Side-chain requirements for an antibody against a DUF1653 domain

The target, a DUF1653 domain-containing protein, has the sequence MEEIQLGIYRHYKGKEYEVLGVAHHSETLEELVVYRALYKSDDFGENALWVRPLTMFNESVQVEGKAVPRFQFISKR

The starting antibody Fv, numbered sequentially along each chain, is VH: EVKLLESGGGLVQPGGSLKLSCAASGFTIEDSIMNWVRQAPGKGLEWIGEITPVGGKKNYTPSLKDKFIISRDNAKNTLYLQMIKVRSEDTALYYCVRTLDEQISGLSWGQGTLVTVSA VL: QAVVTQESALTTSPGETVTLTCRSSTGAVTMSNGANWVQEKPDHLFTGLIGGTSYRLPGVPARFSGSLIGDKAALTITGAQTEDEAIYFCALRYGVHLVFGGGTKLTVL

The predicted pose of the binder on its target:
Amino acid sequence: MEEIQLGIYRHYKGKEYEVLGVAHHSETLEELVVYRALYKSDDFGENALWVRPLTMFNESVQVEGKAVPRFQFISKR
Amino acid sequence: EVKLLESGGGLVQPGGSLKLSCAASGFTIEDSIMNWVRQAPGKGLEWIGEITPVGGKKNYTPSLKDKFIISRDNAKNTLYLQMIKVRSEDTALYYCVRTLDEQISGLSWGQGTLVTVSA
Amino acid sequence: QAVVTQESALTTSPGETVTLTCRSSTGAVTMSNGANWVQEKPDHLFTGLIGGTSYRLPGVPARFSGSLIGDKAALTITGAQTEDEAIYFCALRYGVHLVFGGGTKLTVL
Repeated sequence: MEEIQLGIYRHYKGKEYEVLGVAHHSETLEELVVYRALYKSDDFGENALWVRPLTMFNESVQVEGKAVPRFQFISKR
Repeated sequence: EVKLLESGGGLVQPGGSLKLSCAASGFTIEDSIMNWVRQAPGKGLEWIGEITPVGGKKNYTPSLKDKFIISRDNAKNTLYLQMIKVRSEDTALYYCVRTLDEQISGLSWGQGTLVTVSA
Repeated sequence: QAVVTQESALTTSPGETVTLTCRSSTGAVTMSNGANWVQEKPDHLFTGLIGGTSYRLPGVPARFSGSLIGDKAALTITGAQTEDEAIYFCALRYGVHLVFGGGTKLTVL
């Protein structure tokens, strides 16, 4: 069981999000991180809400040969 | 309406340099991941690299890293591709490509500008 | 050095359902590869169709859908139309790098 710290995270592409909690998909029980964009998207509006599987939220990505968190914890809000 | 308009293509000799431009409208270029992609004659698509919105970090296809410099001018809402010491294999249509929101990664394409490398 | 592989050509008829696939040399395609589908029509006109495996971009007809089928990403055209005759590229993300497949030429007869 993975746990997640609530607060502000930075995506490896640079923008910031607020993690609000972990939800369960009502039919599959898959754990989904609920997070809010801390920016205005030209495509999805201001402070759009997103969900992503907990395992995918917590994974690392390769950047210039180094493993970097997909979302880096920055601070509690 | 999102529009991407590439320019600056043309004939260049091997070993020369060329700087391509992409004028963007309908969105703020600073807030988007911007990419260059090329298509050589009769070939498929090759991702050259991107520049990120926060910090302007540049990521390239490793084999192309020393051949291109991606940059942008936020005041002019314009993306650039500097081509360095071009070779004949660099002959291609060069496309400016916007990644939609970083969560989705969908692609919005310009019309392309042709670069021809010929002695 | 990932290689992305697509069918070279497929033929369908108006009204039929056709599925194009996108395979990764590194293993099963997952949602982390954020599969993109792009349509190329004459005069080298490129239009994005799908991002993030299944997100249909604004303005793209509902007959286009993206998914994962088995170990591959897939683009399905439900009720193909003659104007869908085109070359379709998929792209897979590996970390910060984007790799395109060779493209599938779809003929609609």

On the target, the site combines aromatic residues (H11, Y12, Y17, Y35, Y39, F44, W50), basic ones (K13, K15, R52, R70), an acidic loop carrying D42 and D43, and a stretch from M56 to E64. Nothing here has been assayed, and all structures and effects on binding are model predictions. Each round modifies the current lead, initially the starting design, and is compared with it. Binder residues are labelled heavy or light, and unlabelled residues belong to the target.

Round 1 combines heavy D101H/E102T with light S32K/Y55D. In CDR-H3, heavy D101 hydrogen-bonds to Y39 and S41, and heavy E102 to H11 and Y17; light S32 bonds to E59, and light Y55 rests on F44. The set is predicted to destabilize the complex greatly. No reliable pose emerges, so the cause cannot be traced.

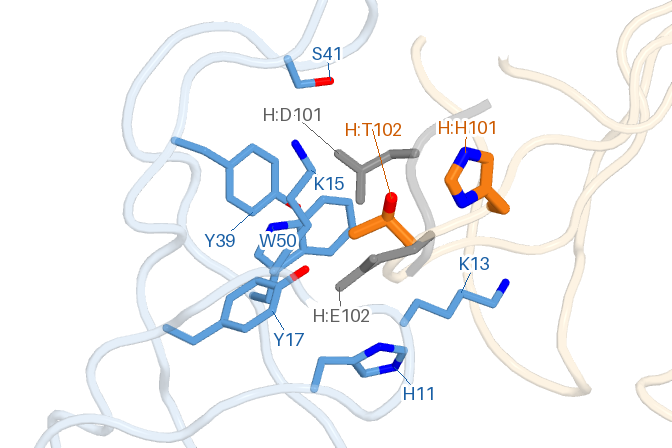
Heavy E102T/D101H near H11, Y17 and Y39, with old side chains gray, new ones orange and target residues blue. Here and below, any dashes link polar atoms that lie close in one sampled model; only those that persist from model to model count as bonds in the text.

Round 2 tests heavy D101W alone, replacing an aspartate that bonds to Y39 and S41 and contacts F44. The model predicts destabilization. Tryptophan reaches D43 and F44, but both original bonds disappear, as do the salt bridges from heavy R98 to D42 and D43. The aspartate probably anchors a polar network that the large ring disrupts.

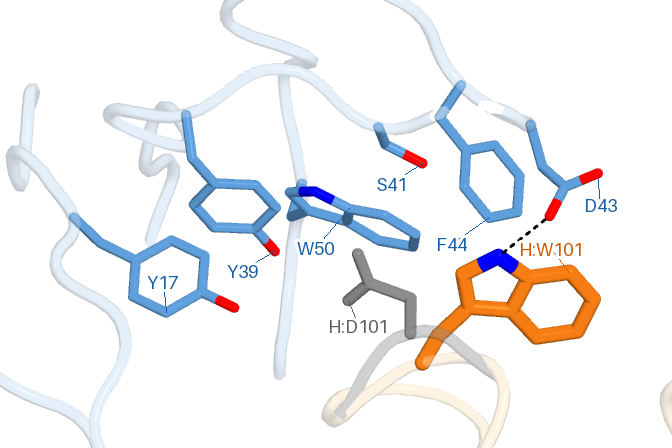
Heavy D101W near Y39, S41, D43 and F44.

Round 3 introduces heavy S32Y/I33V/T52W and light G95D. Heavy S32 has no stable partner, heavy I33 lies against K13, heavy T52 grazes it, and light G95 bonds through its backbone to Y12. Predicted to stabilize the complex greatly, this design becomes the current lead. Heavy Y32 bonds to D42, heavy W52 covers Y12, K13 and V63, and light D95 meets V61 and bonds to the Q62 backbone, while heavy V33 withdraws from K13. The wider contact surface plausibly explains the joint gain.

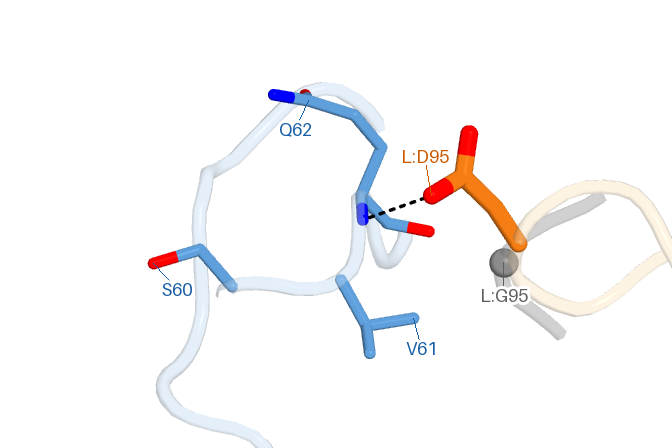
Light G95D beside V61 and Q62.

In round 4, light G34Y adds a side chain at a CDR-L1 position with no lasting contact. The replacement is predicted to stabilize the complex and is carried forward. The tyrosine lies against M56 and hydrogen-bonds to R52 and R70. Pairing a nonpolar ring with a polar tip apparently outweighs the loss of heavy E102's bonds to H11 and Y17.

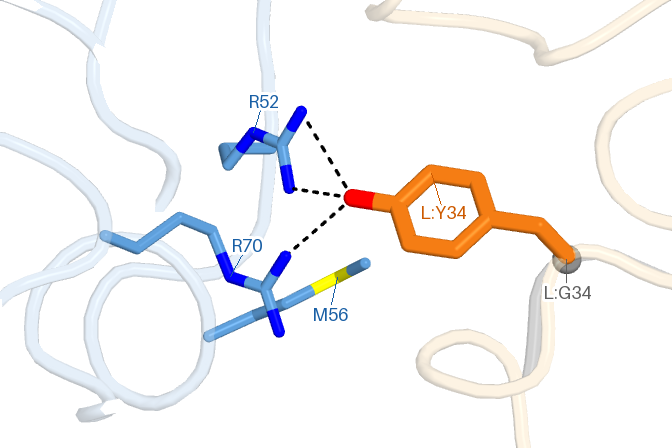
Light G34Y among R52, M56 and R70.

Round 5 applies heavy Y32Q/L100Y/E102Y and light Y55Q, whose original residues respectively bond to D42, graze D43, contact H11 and K13, and rest on F44. Strong destabilization is predicted. Heavy Y102 reaches K15 and the K13 backbone, but the glutamines largely abandon D42 and F44, suggesting that the lost aromatic contacts contribute.

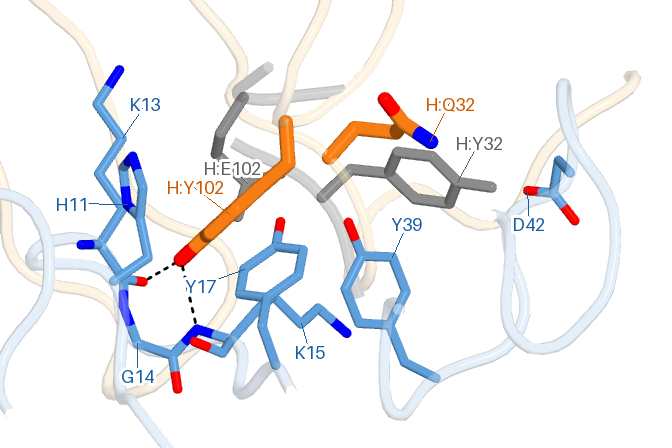
Heavy E102Y/Y32Q near H11, K13, K15 and D42.

Round 6, heavy W52G, removes the CDR-H2 ring covering Y12, K13 and V63. This is predicted to destabilize the complex. Glycine makes no persistent contact, and although light V96 regains Y12, the tryptophan's broad face seems hard to replace.

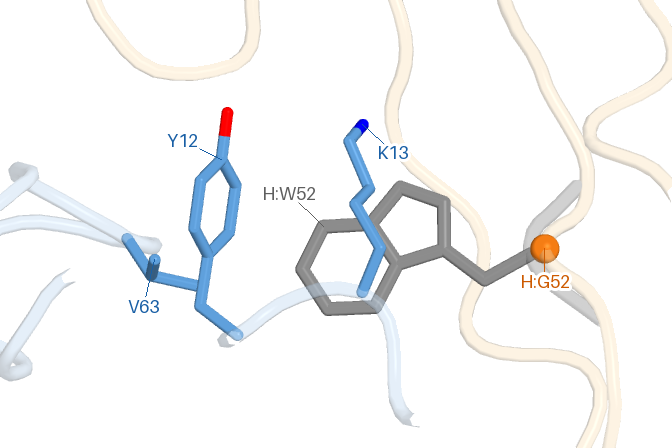
Heavy W52G beside Y12, K13 and V63.

Round 7 pairs heavy W52I, at that same ring, with light S32Y, replacing the serine bonded to E59. The predicted destabilization is large. Isoleucine only brushes the tryptophan's partners, the tyrosine trades E59 for T55 and M56, and heavy K57 loses its salt bridge to E64. Poorer coverage is again a likely contributor.

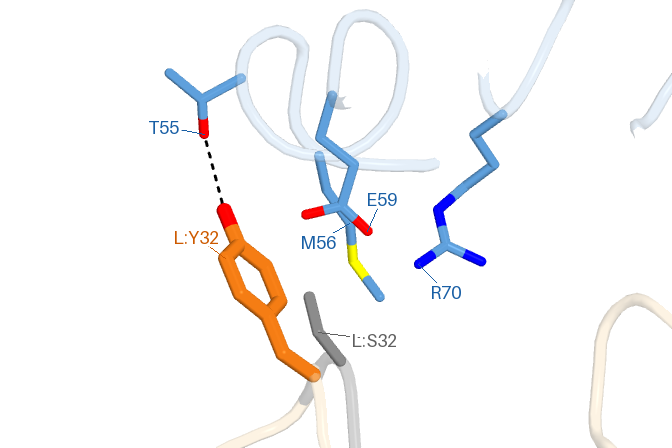
Light S32Y near T55, M56 and E59.

Round 8 combines heavy I29V, at a position without steady contact, with light R93L, where the arginine sits close to the similarly charged K13. The pair is predicted to stabilize the complex and enters the current lead. Leucine just reaches Y12, heavy V29 stays clear of the target, and heavy E102 gains a salt bridge to K15. Relief of repulsion is the likeliest explanation, although neither replacement is tested alone.

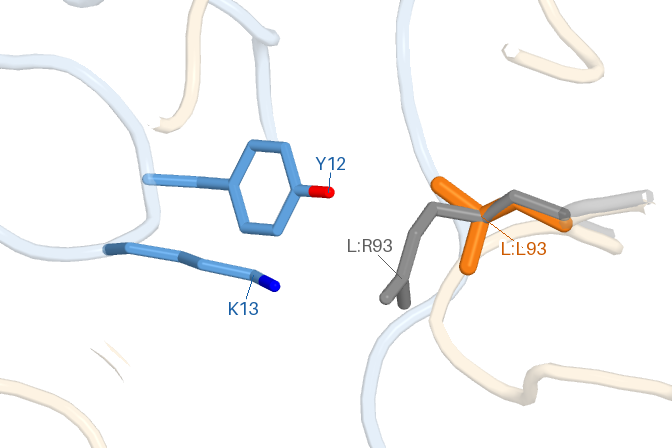
Light R93L beside Y12 and K13.

In round 9, heavy Y32S and light Y34G remove the tyrosines that hold D42 and R52/M56, respectively. The prediction is a less stable complex. Neither small residue keeps a contact, and CDR-H3 bonds recovered elsewhere apparently fail to compensate. Round 4 supports a role for the light tyrosine, but the heavy one's share remains unknown.

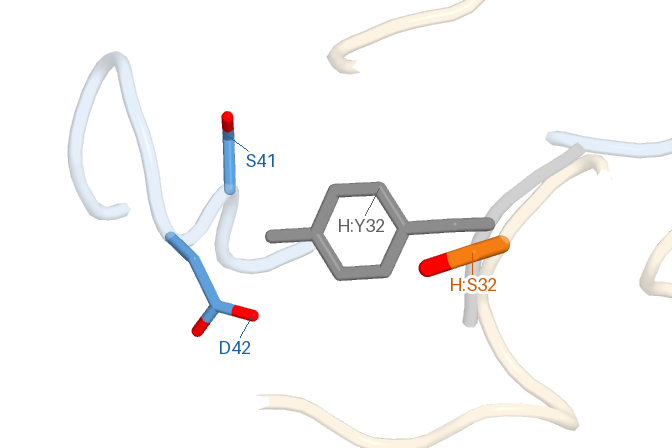
Heavy Y32S near S41 and D42.

Round 10, heavy I104V, shortens a side chain nestled against F44 and W50. Predicted stability is essentially unchanged, and the current lead keeps isoleucine. Valine retains both contacts, so the extra carbon seems dispensable.

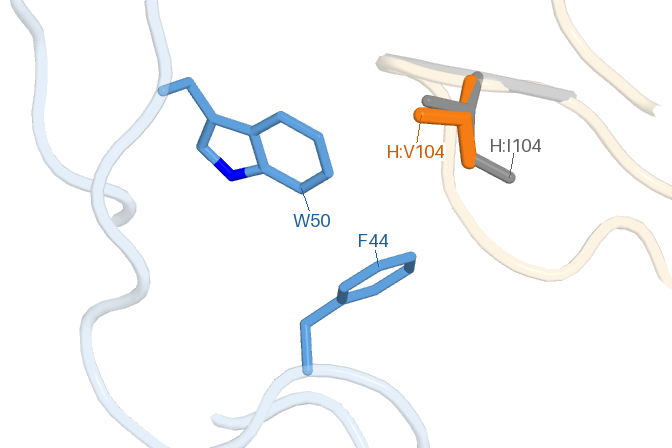
Heavy I104V against F44 and W50.

Round 11 returns to the tyrosines bonded to D42 and R52, with heavy Y32W and light Y34E. Together these are predicted to destabilize the complex. Tryptophan shifts to S41, while glutamate forms a salt bridge with R70 but leaves R52 and M56. Bulk or charge alone may be a poor substitute for a ring bearing a hydroxyl.

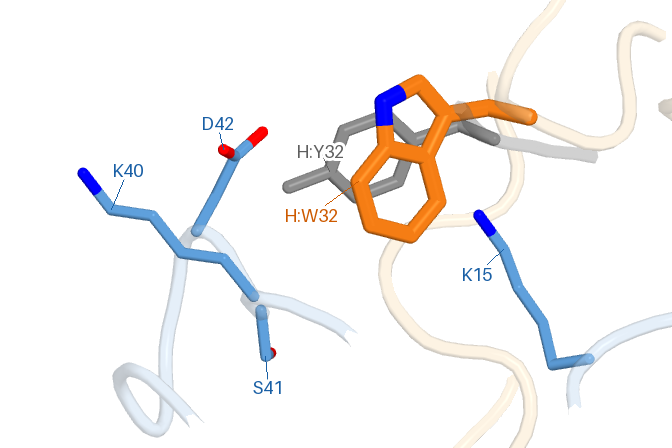
Heavy Y32W near S41 and D42.

Round 12 makes light Y34W/D95F, replacing the partners of R52/M56 and of V61/Q62. The complex is predicted to be far less stable. Tryptophan scarcely reaches R52 or M56, and phenylalanine touches Q62 without the backbone bond. Both positions lose a hydrogen bond that added bulk probably cannot offset.

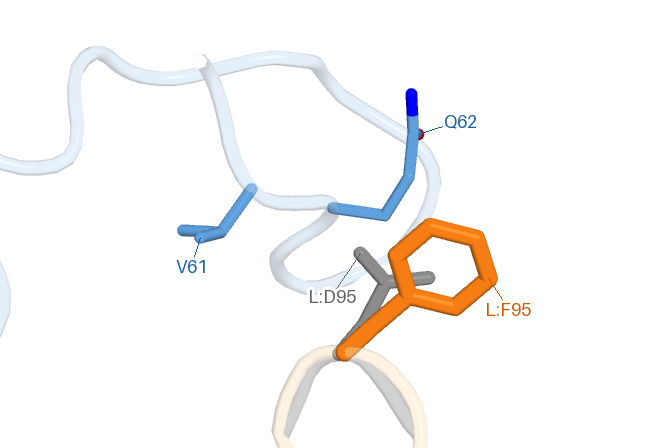
Light D95F beside V61 and Q62.

Round 13 combines heavy V54W/E102M/I104E with light D95N. The original residues contact, in order, G14/K15, H11/K13/K15, F44/W50 and V61/Q62. Destabilization is predicted. Heavy W54 adds Y39 and light N95 preserves the aspartate's contacts, but CDR-H3 rearranges: heavy M102 moves to W50, heavy E104 turns toward R52 and R70, and heavy Q103 loses its bond to Y35. The new salt bridges may not repay that disturbance.

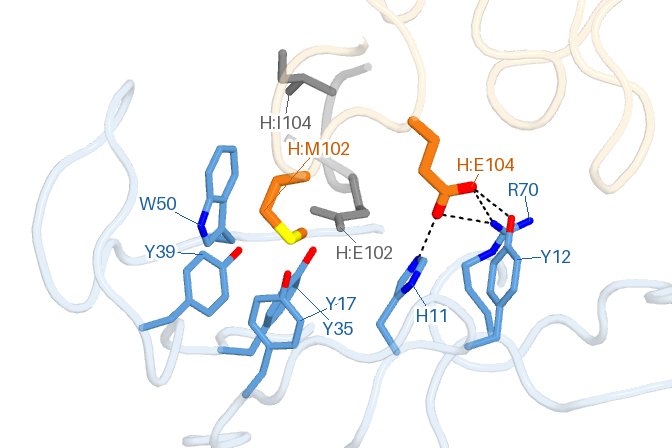
Heavy E102M/I104E among H11, Y35, W50 and R70.

In round 14, heavy R98D/L100F alters two partners of D43, one a salt bridge and the other a packing contact. The pair is predicted to destabilize the complex. Phenylalanine keeps D43 and adds F44, but the aspartate finds no partner and heavy E102 loses its bridge to K15. Reversing a positive charge beside the acidic loop is a plausible cause.

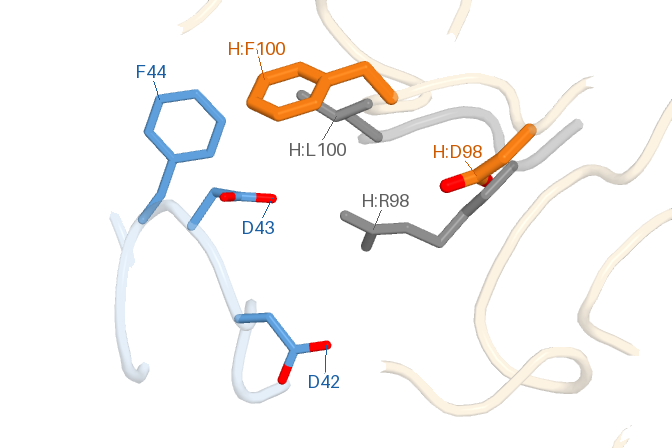
Heavy L100F/R98D near D42, D43 and F44.

Round 15 introduces heavy G26T/D101V and light S32E/D95Q. Heavy G26 skims D42, while the other three bond to Y39, E59 and the Q62 backbone, respectively. The model expects a less stable complex. Glutamine keeps the Q62 bond and threonine makes no contact. Valine meets F44 and W50 but gives up Y39, and glutamate brings negative charge close to E59; either could be costly.

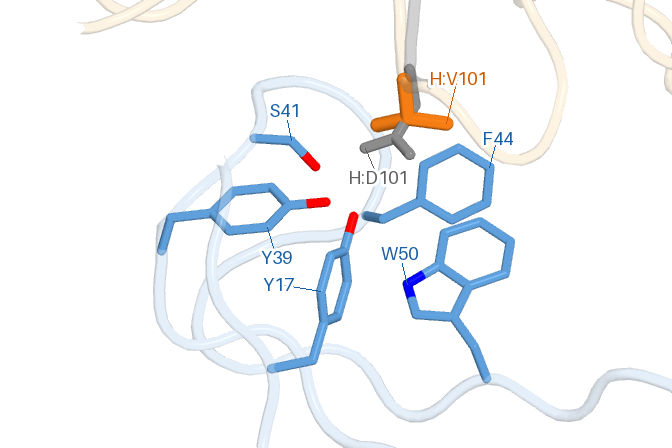
Heavy D101V near Y39, F44 and W50.

Round 16 tests light P58A, at a CDR-L2 proline that only brushes D43. Little change in stability is predicted, and the replacement is not retained. Alanine makes no contact and heavy L100 leaves D43, suggesting that both contacts are peripheral.

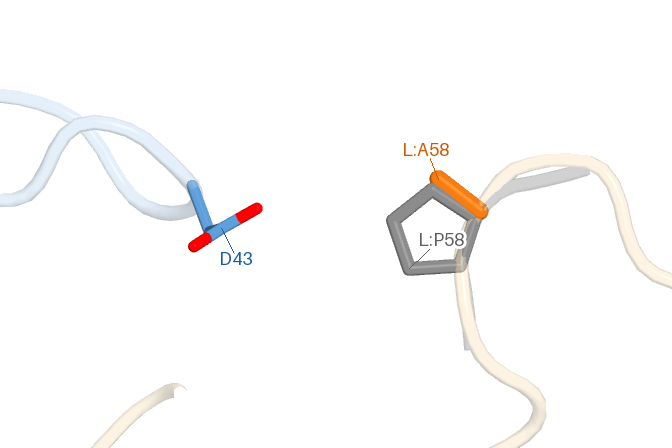
Light P58A near D43.

Round 17 joins heavy P53N to light Y34N/Y55I/P58E, where the existing residues meet K15, R52/M56, F44 and, faintly, D43. This combination is predicted to destabilize the complex. Isoleucine keeps F44 and adds W50, but the asparagines lose most or all contact, and glutamate approaches the acidic D43. Lost packing and repulsion may both contribute.

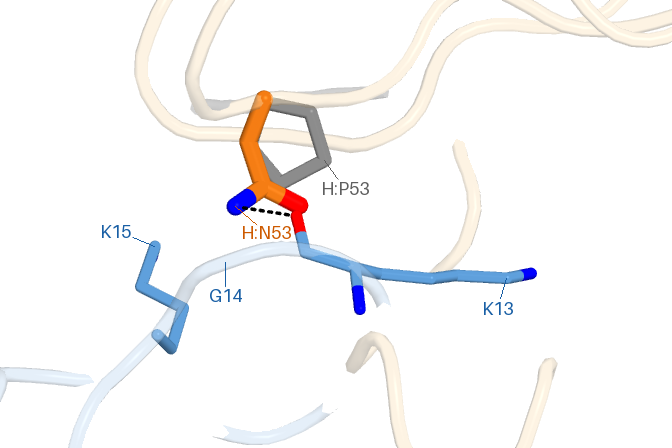
Heavy P53N near K13 and K15.

Round 18 applies heavy L100D/D101V/I104N and light S32N, whose original residues engage D43, Y39/F44, F44/W50 and E59. Severe destabilization is predicted. Light N32 keeps E59, but heavy D100 leaves D43, heavy N104 retains only W50, heavy V101 moves to H11, K13 and K15, and heavy E102 swings to R52. CDR-H3 appears to have slipped out of register.

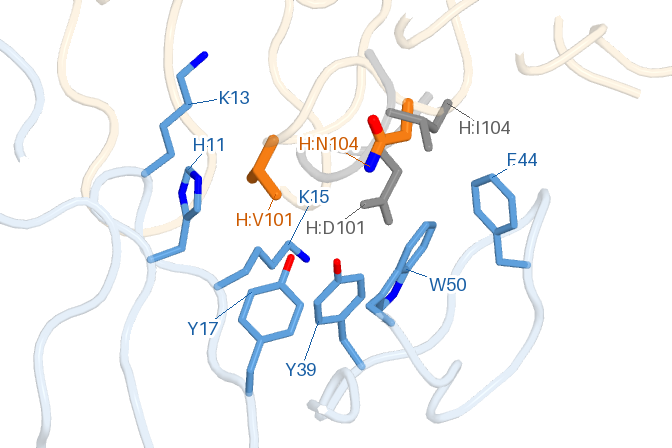
Heavy D101V/I104N near K13, K15, F44 and W50, with the old binder laid onto the new pose.

The best design comes from round 8 and carries heavy I29V/S32Y/I33V/T52W and light G34Y/R93L/G95D. It is predicted, with a confidently modelled interface, to form a far more stable complex than the starting design. Its sequence is VH: EVKLLESGGGLVQPGGSLKLSCAASGFTVEDYVMNWVRQAPGKGLEWIGEIWPVGGKKNYTPSLKDKFIISRDNAKNTLYLQMIKVRSEDTALYYCVRTLDEQISGLSWGQGTLVTVSA VL: QAVVTQESALTTSPGETVTLTCRSSTGAVTMSNYANWVQEKPDHLFTGLIGGTSYRLPGVPARFSGSLIGDKAALTITGAQTEDEAIYFCALLYDVHLVFGGGTKLTVL

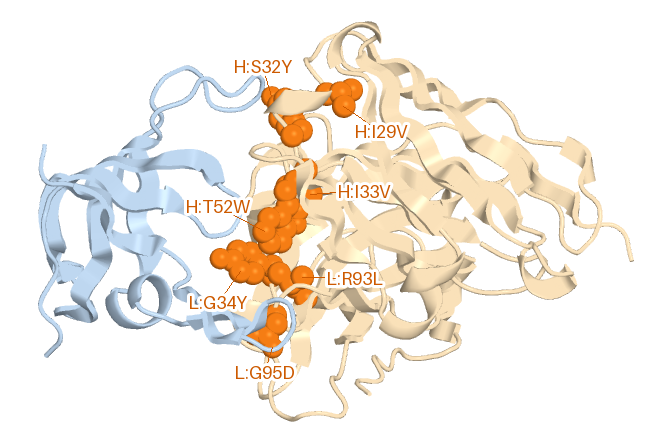
The final complex, with the target pale blue, the binder pale orange and side chains that differ from the start as orange spheres.

The predictions favor a preserved CDR-H3 flanked by aromatic contacts. Single replacements give the firmest support: tryptophan at heavy 52 over Y12, K13 and V63, tyrosine at light 34 against R52 and M56, aspartate at heavy 101 by Y39, and either isoleucine or valine at heavy 104 against F44 and W50. Combined replacements suggest tyrosine at heavy 32 for D42, arginine at heavy 98 for D43, glutamate at heavy 102 for K15, an uncharged residue at light 93, and small polar side chains at light 32 and 95 for E59 and the Q62 backbone. Heavy E50 and Q103, never varied, supply a salt bridge to K13 and bonds to Y17, Y35 and R52. The modelled results argue against like charges beside K13, D43 or E59, bulk that displaces hydrogen bonds, and new contacts gained by pulling CDR-H3 from its established partners.